Substitutions in a nanobody directed at a YlxR family protein

The target was a YlxR family protein from Cyanophyceae.

Target sequence: MKPQHRRCLSCRKVAPKNEFWRIVRVYPSRQIQLDQGMGRSAYLCPQASCLQAARQKNRLGRALKAPVPDAVYEQLLARLVHSV

Starting nanobody, numbered sequentially along the chain: DVQLVESGGGLVQAGGSLRVSCAASGRTSSLHYMGWFRQAPGKEREFVAAIHLLLDITYYADSVKGRFTISRDSAKNTVYLQMNSLKPEDTAVYYCAATREVGPGVHVNQEQYGYWGQGTQVTVSS

This is the structural model for those sequences.
Amino acid sequence: MKPQHRRCLSCRKVAPKNEFWRIVRVYPSRQIQLDQGMGRSAYLCPQASCLQAARQKNRLGRALKAPVPDAVYEQLLARLVHSV
Amino acid sequence: DVQLVESGGGLVQAGGSLRVSCAASGRTSSLHYMGWFRQAPGKEREFVAAIHLLLDITYYADSVKGRFTISRDSAKNTVYLQMNSLKPEDTAVYYCAATREVGPGVHVNQEQYGYWGQGTQVTVSS
């Protein structure tokens, strides 16, 4: 995989990492955080379908090896609703 | 525009069950939450239950957890509230509500709901 490229957890698309939402389990607190922070990370396309698929299969929880609060999914979906 | 129509209210004895429905029509494709609020005589309207229509996350007020179940039929744009083990304190007008807003805490906040039904009376006799 090219440097600075990542893969969507749901649809498997490979693209530059700035095309994705980044979800981080922050070191050392292990809290789940969006966009910034140091720690284990997963990437999703900014699309409702990729987010829904990740929720249905618990892909974020498996990839981050931590429970992902429902609020994280709601926050990500809010980005799409409130964006132009 | 969105229109909400509740049905299924009625009179039931304590310990009994009732199912209320809410059918949504109009421009429903961008709704995020549908849910139920209730208002007893002389009391403020309170949150009962909600469901997120994309994520299928369900939410319940503490007073109804374990007794009430919210569900939906996506083909019909219809939300159901199954109410079991009913108590006299469950007596209220039950309102269906819907919102296009999404985010943490939105589901419980009645000011976030832009669409409301006319309500259906549920009466639980002792």

All structures and outcomes described here were predicted by computation, and none was measured.

1. Introduced into the starting binder, Ile57Asp was a large setback for predicted binding. Ile57, in CDR2, had rested against the target's Asp70, and the mutant could not be placed reliably on the target. An aspartate here probably set one negative charge against another while removing a nonpolar contact.

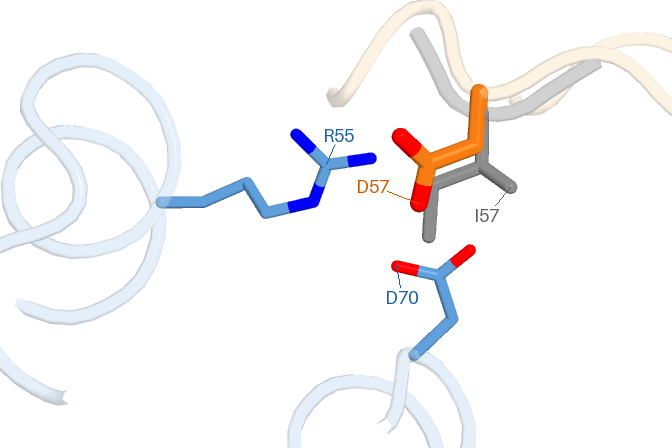
Ile57Asp laid onto the earlier design's pose, with the old side chain gray, the new one orange and target Arg55 and Asp70 blue. Dashes in these pictures mark polar contacts in a single prediction; the description keeps to bonds found in a majority of the models.

2. The Leu54Pro + Leu55Ile + Val102Asn + Gly103Arg mutant, modelled with the target, seemed a much weaker binder than the starting design, with no dependable binding mode. Leu54 and Leu55 in CDR2 and Val102 in CDR3 had converged on target Leu77, while Gly103 had grazed target Glu74. Disruption of the hydrophobic cluster was a plausible cause, but no single substitution could be blamed.

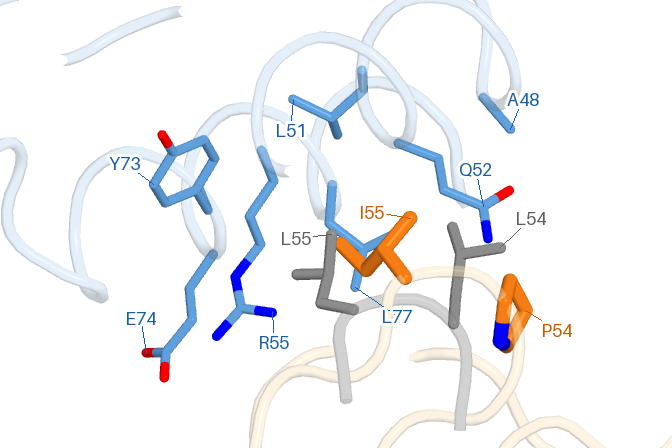
Leu54Pro and Leu55Ile among target residues including Gln52, Arg55, Tyr73 and Leu77.

3. According to the prediction, the Pro104Asp mutant bound less well than the starting design. The CDR3 proline had lain against Ala71 and Gln75 on a target helix, and without it the binder's placement was uncertain. A charged, more flexible residue may have suited this surface less than the rigid nonpolar ring.

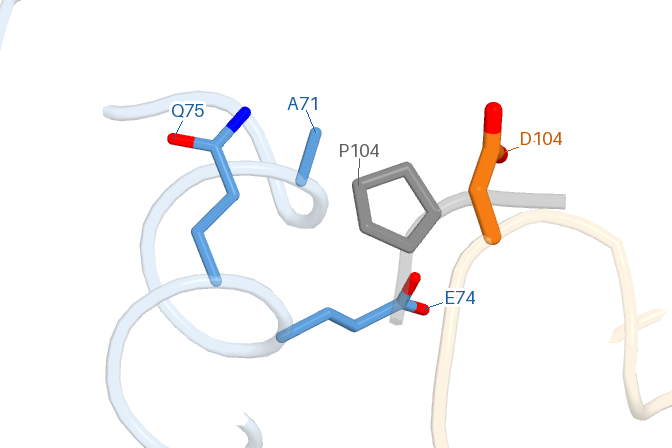
Pro104Asp with target Ala71, Glu74 and Gln75.

4. In the starting binder, Leu54Val was a setback for computed binding. Valine kept the backbone hydrogen bond to target Gln52 and the contact with target Leu77, but no longer packed against Gln52, suggesting that it was too short. Binder Leu55 gained contacts with target Leu51 and Glu74, whereas binder His32 parted from Leu77 and Glu101 lost its hydrogen bond to target His82.

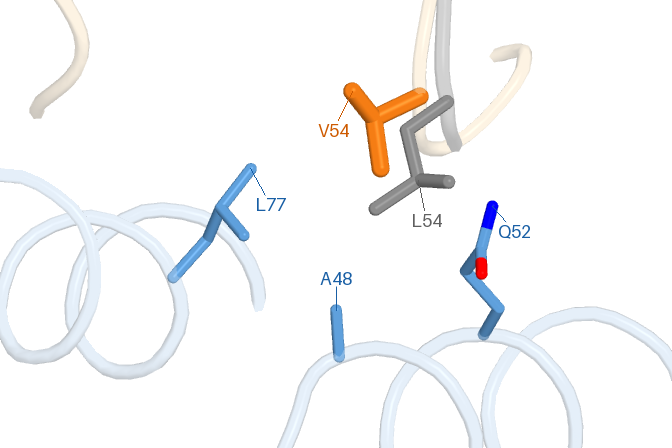
Leu54Val with target Ala48, Gln52 and Leu77.

5. Modelled in complex with the target, the Leu54Asn mutant appeared to bind far more weakly than the starting design. No trustworthy arrangement of the complex emerged. Asparagine is close to leucine in size but polar, so the packing against target Gln52 and Leu77 probably depended on a hydrophobic side chain.

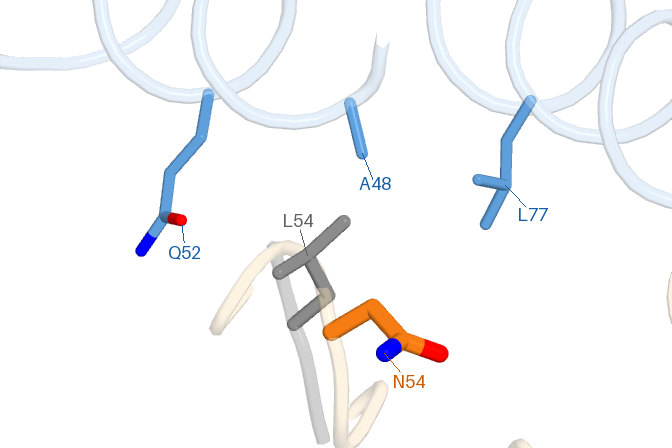
Leu54Asn beside target Ala48, Gln52 and Leu77.

6. The His32Leu + Glu101Leu + Gly103Asn + Pro104Lys mutant was predicted to bind far worse than the starting design, and its position on the target was unresolved. It replaced the CDR1 histidine that had touched target Leu77 and Val81, the CDR3 glutamate that had hydrogen-bonded to target His82, and the proline beside target Ala71 and Gln75. Their shares in the loss could not be separated.

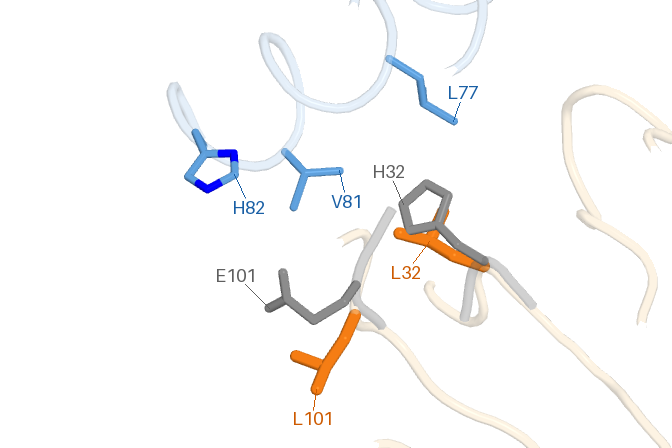
His32Leu and Glu101Leu with target Leu77, Val81 and His82.

7. Introduced into the starting design, Val102Glu lowered the expected affinity. Glutamate still met target Leu77, Ala78 and Val81, but its charge was presumably costly against so nonpolar a patch. Among other shifts, binder His52 came against Leu77 as His32 left it, and binder Tyr33 lost its hydrogen bond to target Glu74.

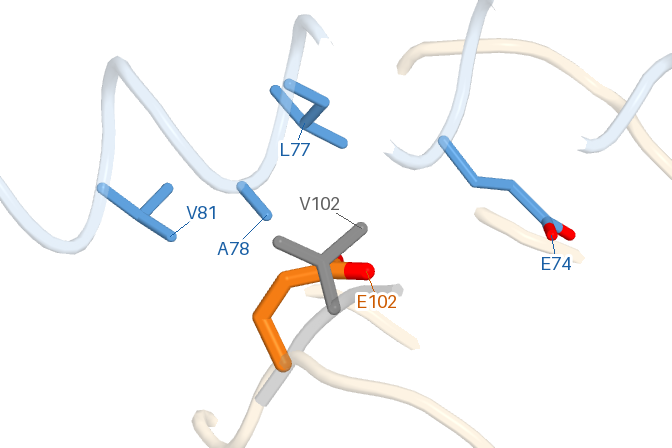
Val102Glu with target Glu74, Leu77, Ala78 and Val81.

8. The Leu54Phe mutant, modelled with the target, seemed a stronger binder and became the best design so far. Phenylalanine preserved the backbone hydrogen bond to target Gln52 and the packing against Gln52 and Leu77, and also reached target Ala48. Neighbouring binder Leu55 picked up target Glu74. The larger hydrophobic side chain probably covered this helical surface more fully.

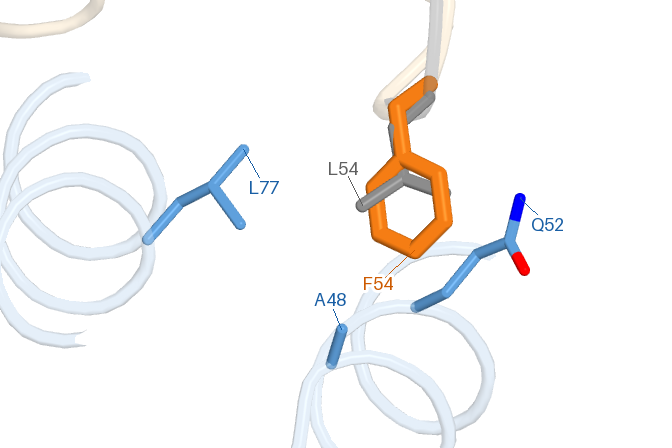
Leu54Phe with target Ala48, Gln52 and Leu77.

9. According to the prediction, the Leu55Ile mutant bound far worse than its Phe54 parent. Leu55 had nestled among target Arg55, Tyr73, Glu74 and Leu77, but the isomer gave no reliable complex. Since both residues are hydrophobic and equal in size, shape was the likely cause: isoleucine branches closer to the backbone.

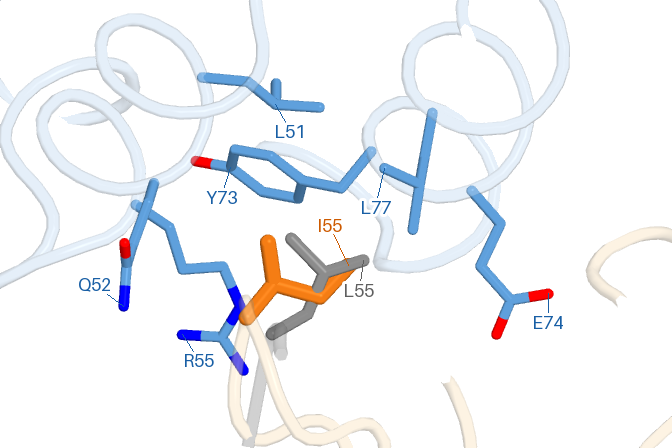
Leu55Ile among target residues including Arg55, Tyr73, Glu74 and Leu77.

10. Introduced into the Phe54 design, His32Met + Phe54Ser + Tyr59Asn + Gly103Lys was a severe setback for predicted binding and left the binding mode in doubt. Serine removed the ring that had covered target Ala48, Gln52 and Leu77, and asparagine was probably too short to reproduce the hydrogen bond from Tyr59, in CDR2, to target Glu74. The other substitutions could also have contributed.

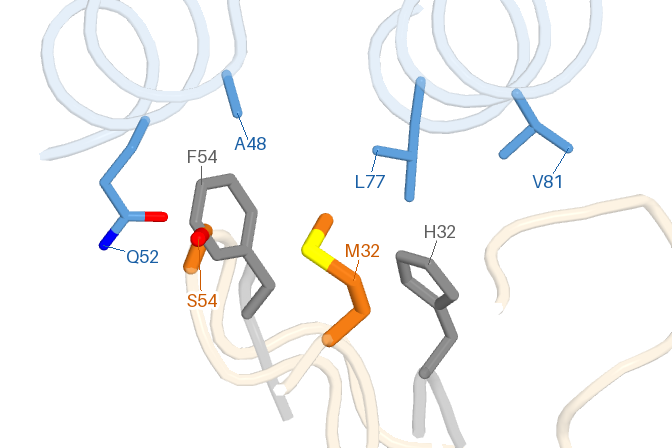
Phe54Ser and His32Met with target Ala48, Gln52, Leu77 and Val81.

11. The modelled Glu101Leu mutant appeared a much weaker binder than the Phe54 design. Leucine could not replace the hydrogen bond to target His82 and made no lasting target contact. Binder Pro104 also came away from target Ala71 and Gln75, while CDR2 contacts rearranged, so the cost may have reflected a wider displacement of CDR3.

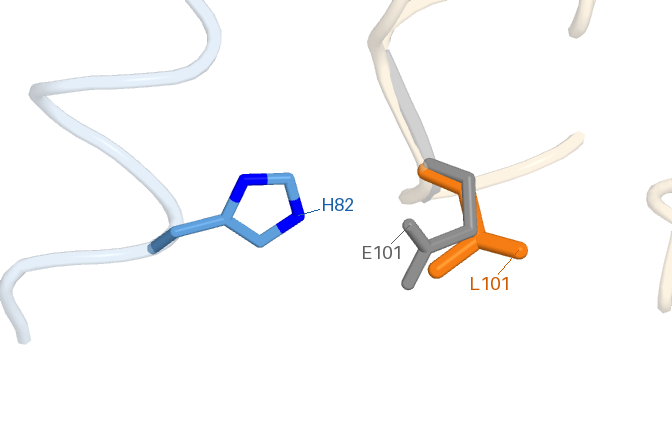
Glu101Leu with target His82.

12. The Ile57Tyr mutant was computed to bind far worse than the Phe54 design. Isoleucine had sat against target Arg55 and Asp70, and the mutant found no convincing orientation. Together with the aspartate result, this suggested a preference for a compact nonpolar side chain, even between charged neighbours.

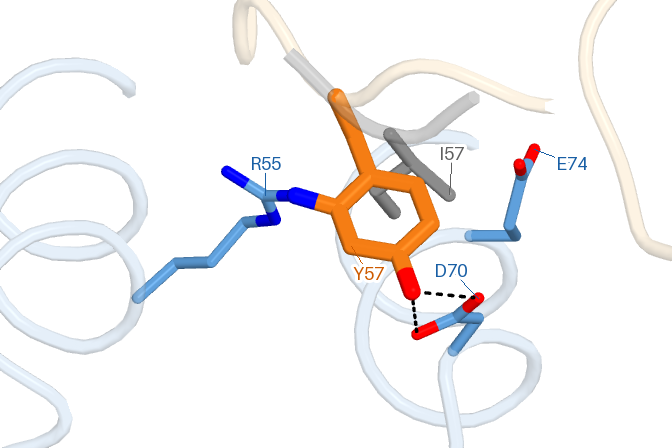
Ile57Tyr with target Arg55, Asp70 and Glu74.

13. Placed in the Phe54 design, Arg100Pro was a large setback for modelled binding. This CDR3 arginine had only brushed target Val81, and proline made no persistent contact. Yet the hydrogen bonds from binder Tyr33 to target Glu74 and from binder Glu101 to target His82 disappeared. Proline restricts the backbone and may have distorted the loop and its surroundings.

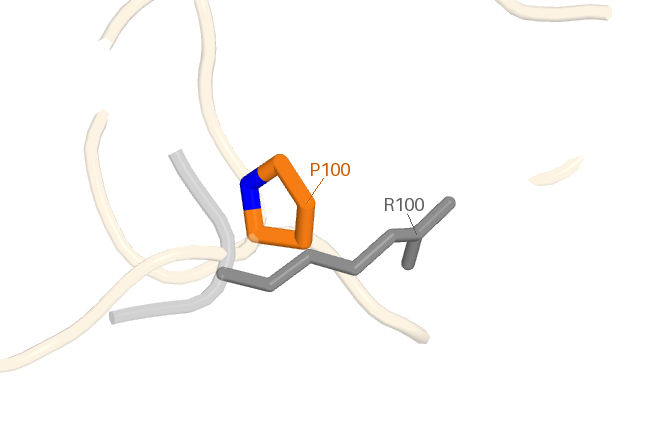
Arg100Pro, with no target residue near enough to be drawn.

14. The Tyr33Phe mutant, modelled in the complex, seemed to bind far more weakly than the Phe54 design. Removing the hydroxyl abolished the hydrogen bond to target Glu74 and left this CDR1 ring without a steady partner on the target. Binder Glu101 and Pro104 also lost target His82 and Ala71, respectively. The hydroxyl probably helped to hold the loops in register.

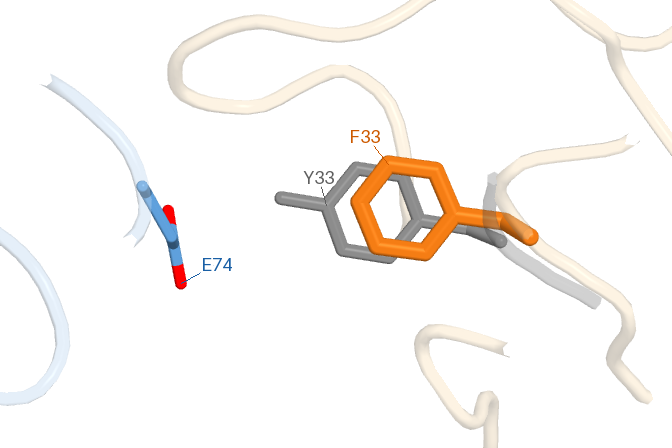
Tyr33Phe with target Glu74.

15. According to the prediction, the His52Val mutant bound better than the Phe54 design, and it became the best design so far. The CDR2 histidine had only skimmed target Leu77, and valine touched Glu74 and Leu77 just as lightly. Binder Leu55 exchanged target Glu74 for Leu51, while binder His32 lost target Leu77 and Glu101 lost its hydrogen bond to target His82. These contacts did not readily explain the gain.

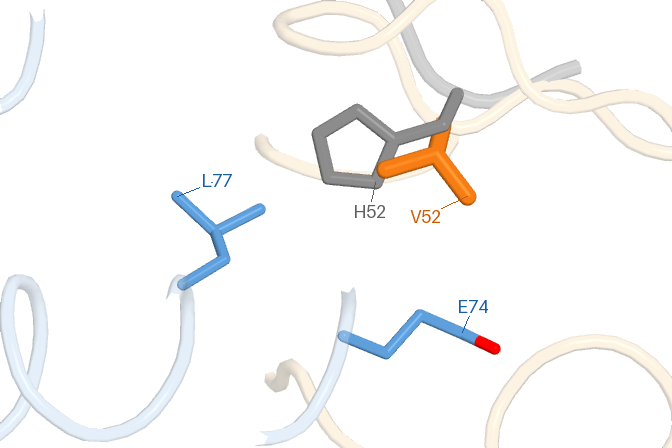
His52Val with target Glu74 and Leu77.

16. Introduced into the design carrying Val52 and Phe54, Phe54Leu + Val108Ser + Asn109Arg + Gln112Leu improved predicted binding and was retained. The restored leucine kept phenylalanine's contacts with target Ala48, Gln52 and Leu77, including the backbone hydrogen bond, and binder Ile57 gained target Tyr73. The altered CDR3 positions had no sustained target contact before or after. Any effect of theirs was presumably indirect, and no substitution could be credited alone.

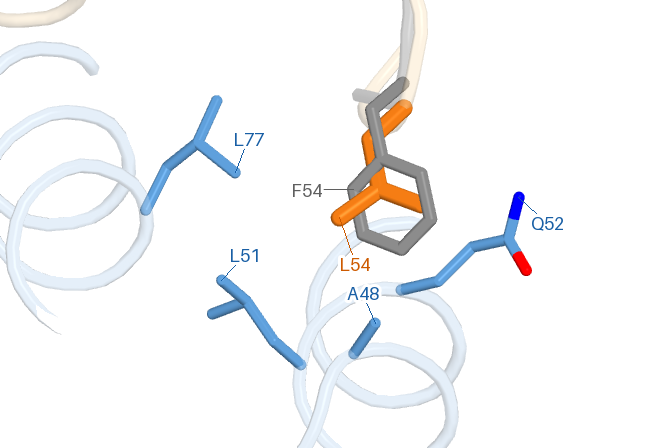
Phe54Leu with target Ala48, Leu51, Gln52 and Leu77.

The best design overall carried His52Val + Val108Ser + Asn109Arg + Gln112Leu, with position 54 back at leucine. Its interface was modelled with confidence, and it was predicted to bind far better than the starting nanobody.

Final sequence: DVQLVESGGGLVQAGGSLRVSCAASGRTSSLHYMGWFRQAPGKEREFVAAIVLLLDITYYADSVKGRFTISRDSAKNTVYLQMNSLKPEDTAVYYCAATREVGPGVHSRQELYGYWGQGTQVTVSS

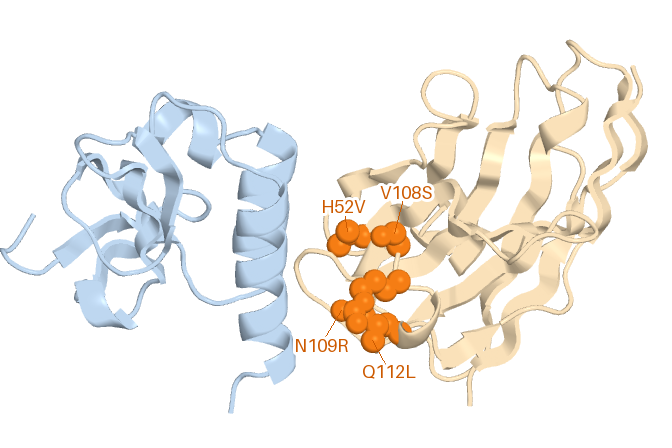
The whole final complex, with the target pale blue, the binder pale orange and side chains that differ from the start as orange spheres.

The predictions favored a binder that covered the helical surface around target Leu77 with well-fitted hydrophobic side chains. These were leucine or phenylalanine at binder position 54, leucine rather than isoleucine at 55, and valine at 102, which also faced target Ala78 and Val81. Around them, Ile57 lay against target Arg55, Asp70 and Tyr73, Pro104 against target Ala71, Glu74 and Gln75, and His32 against target Val81. Polar anchoring came from the backbone of residue 54, bonded to target Gln52, and from Tyr33 and Tyr59, both bonded to target Glu74, although Tyr59 was never changed alone.

At the margins, the predictions preferred valine to histidine at binder position 52 and glutamate to leucine at 101, even though the hydrogen bond to target His82 was dispensable. Ser108, Arg109 and Leu112 were supported only as a group with Leu54. The changes to avoid in the binder were acidic residues at 57, 102 or 104, a short or polar side chain at 54, a bulky tyrosine at 57, proline at 100, and loss of the Tyr33 hydroxyl.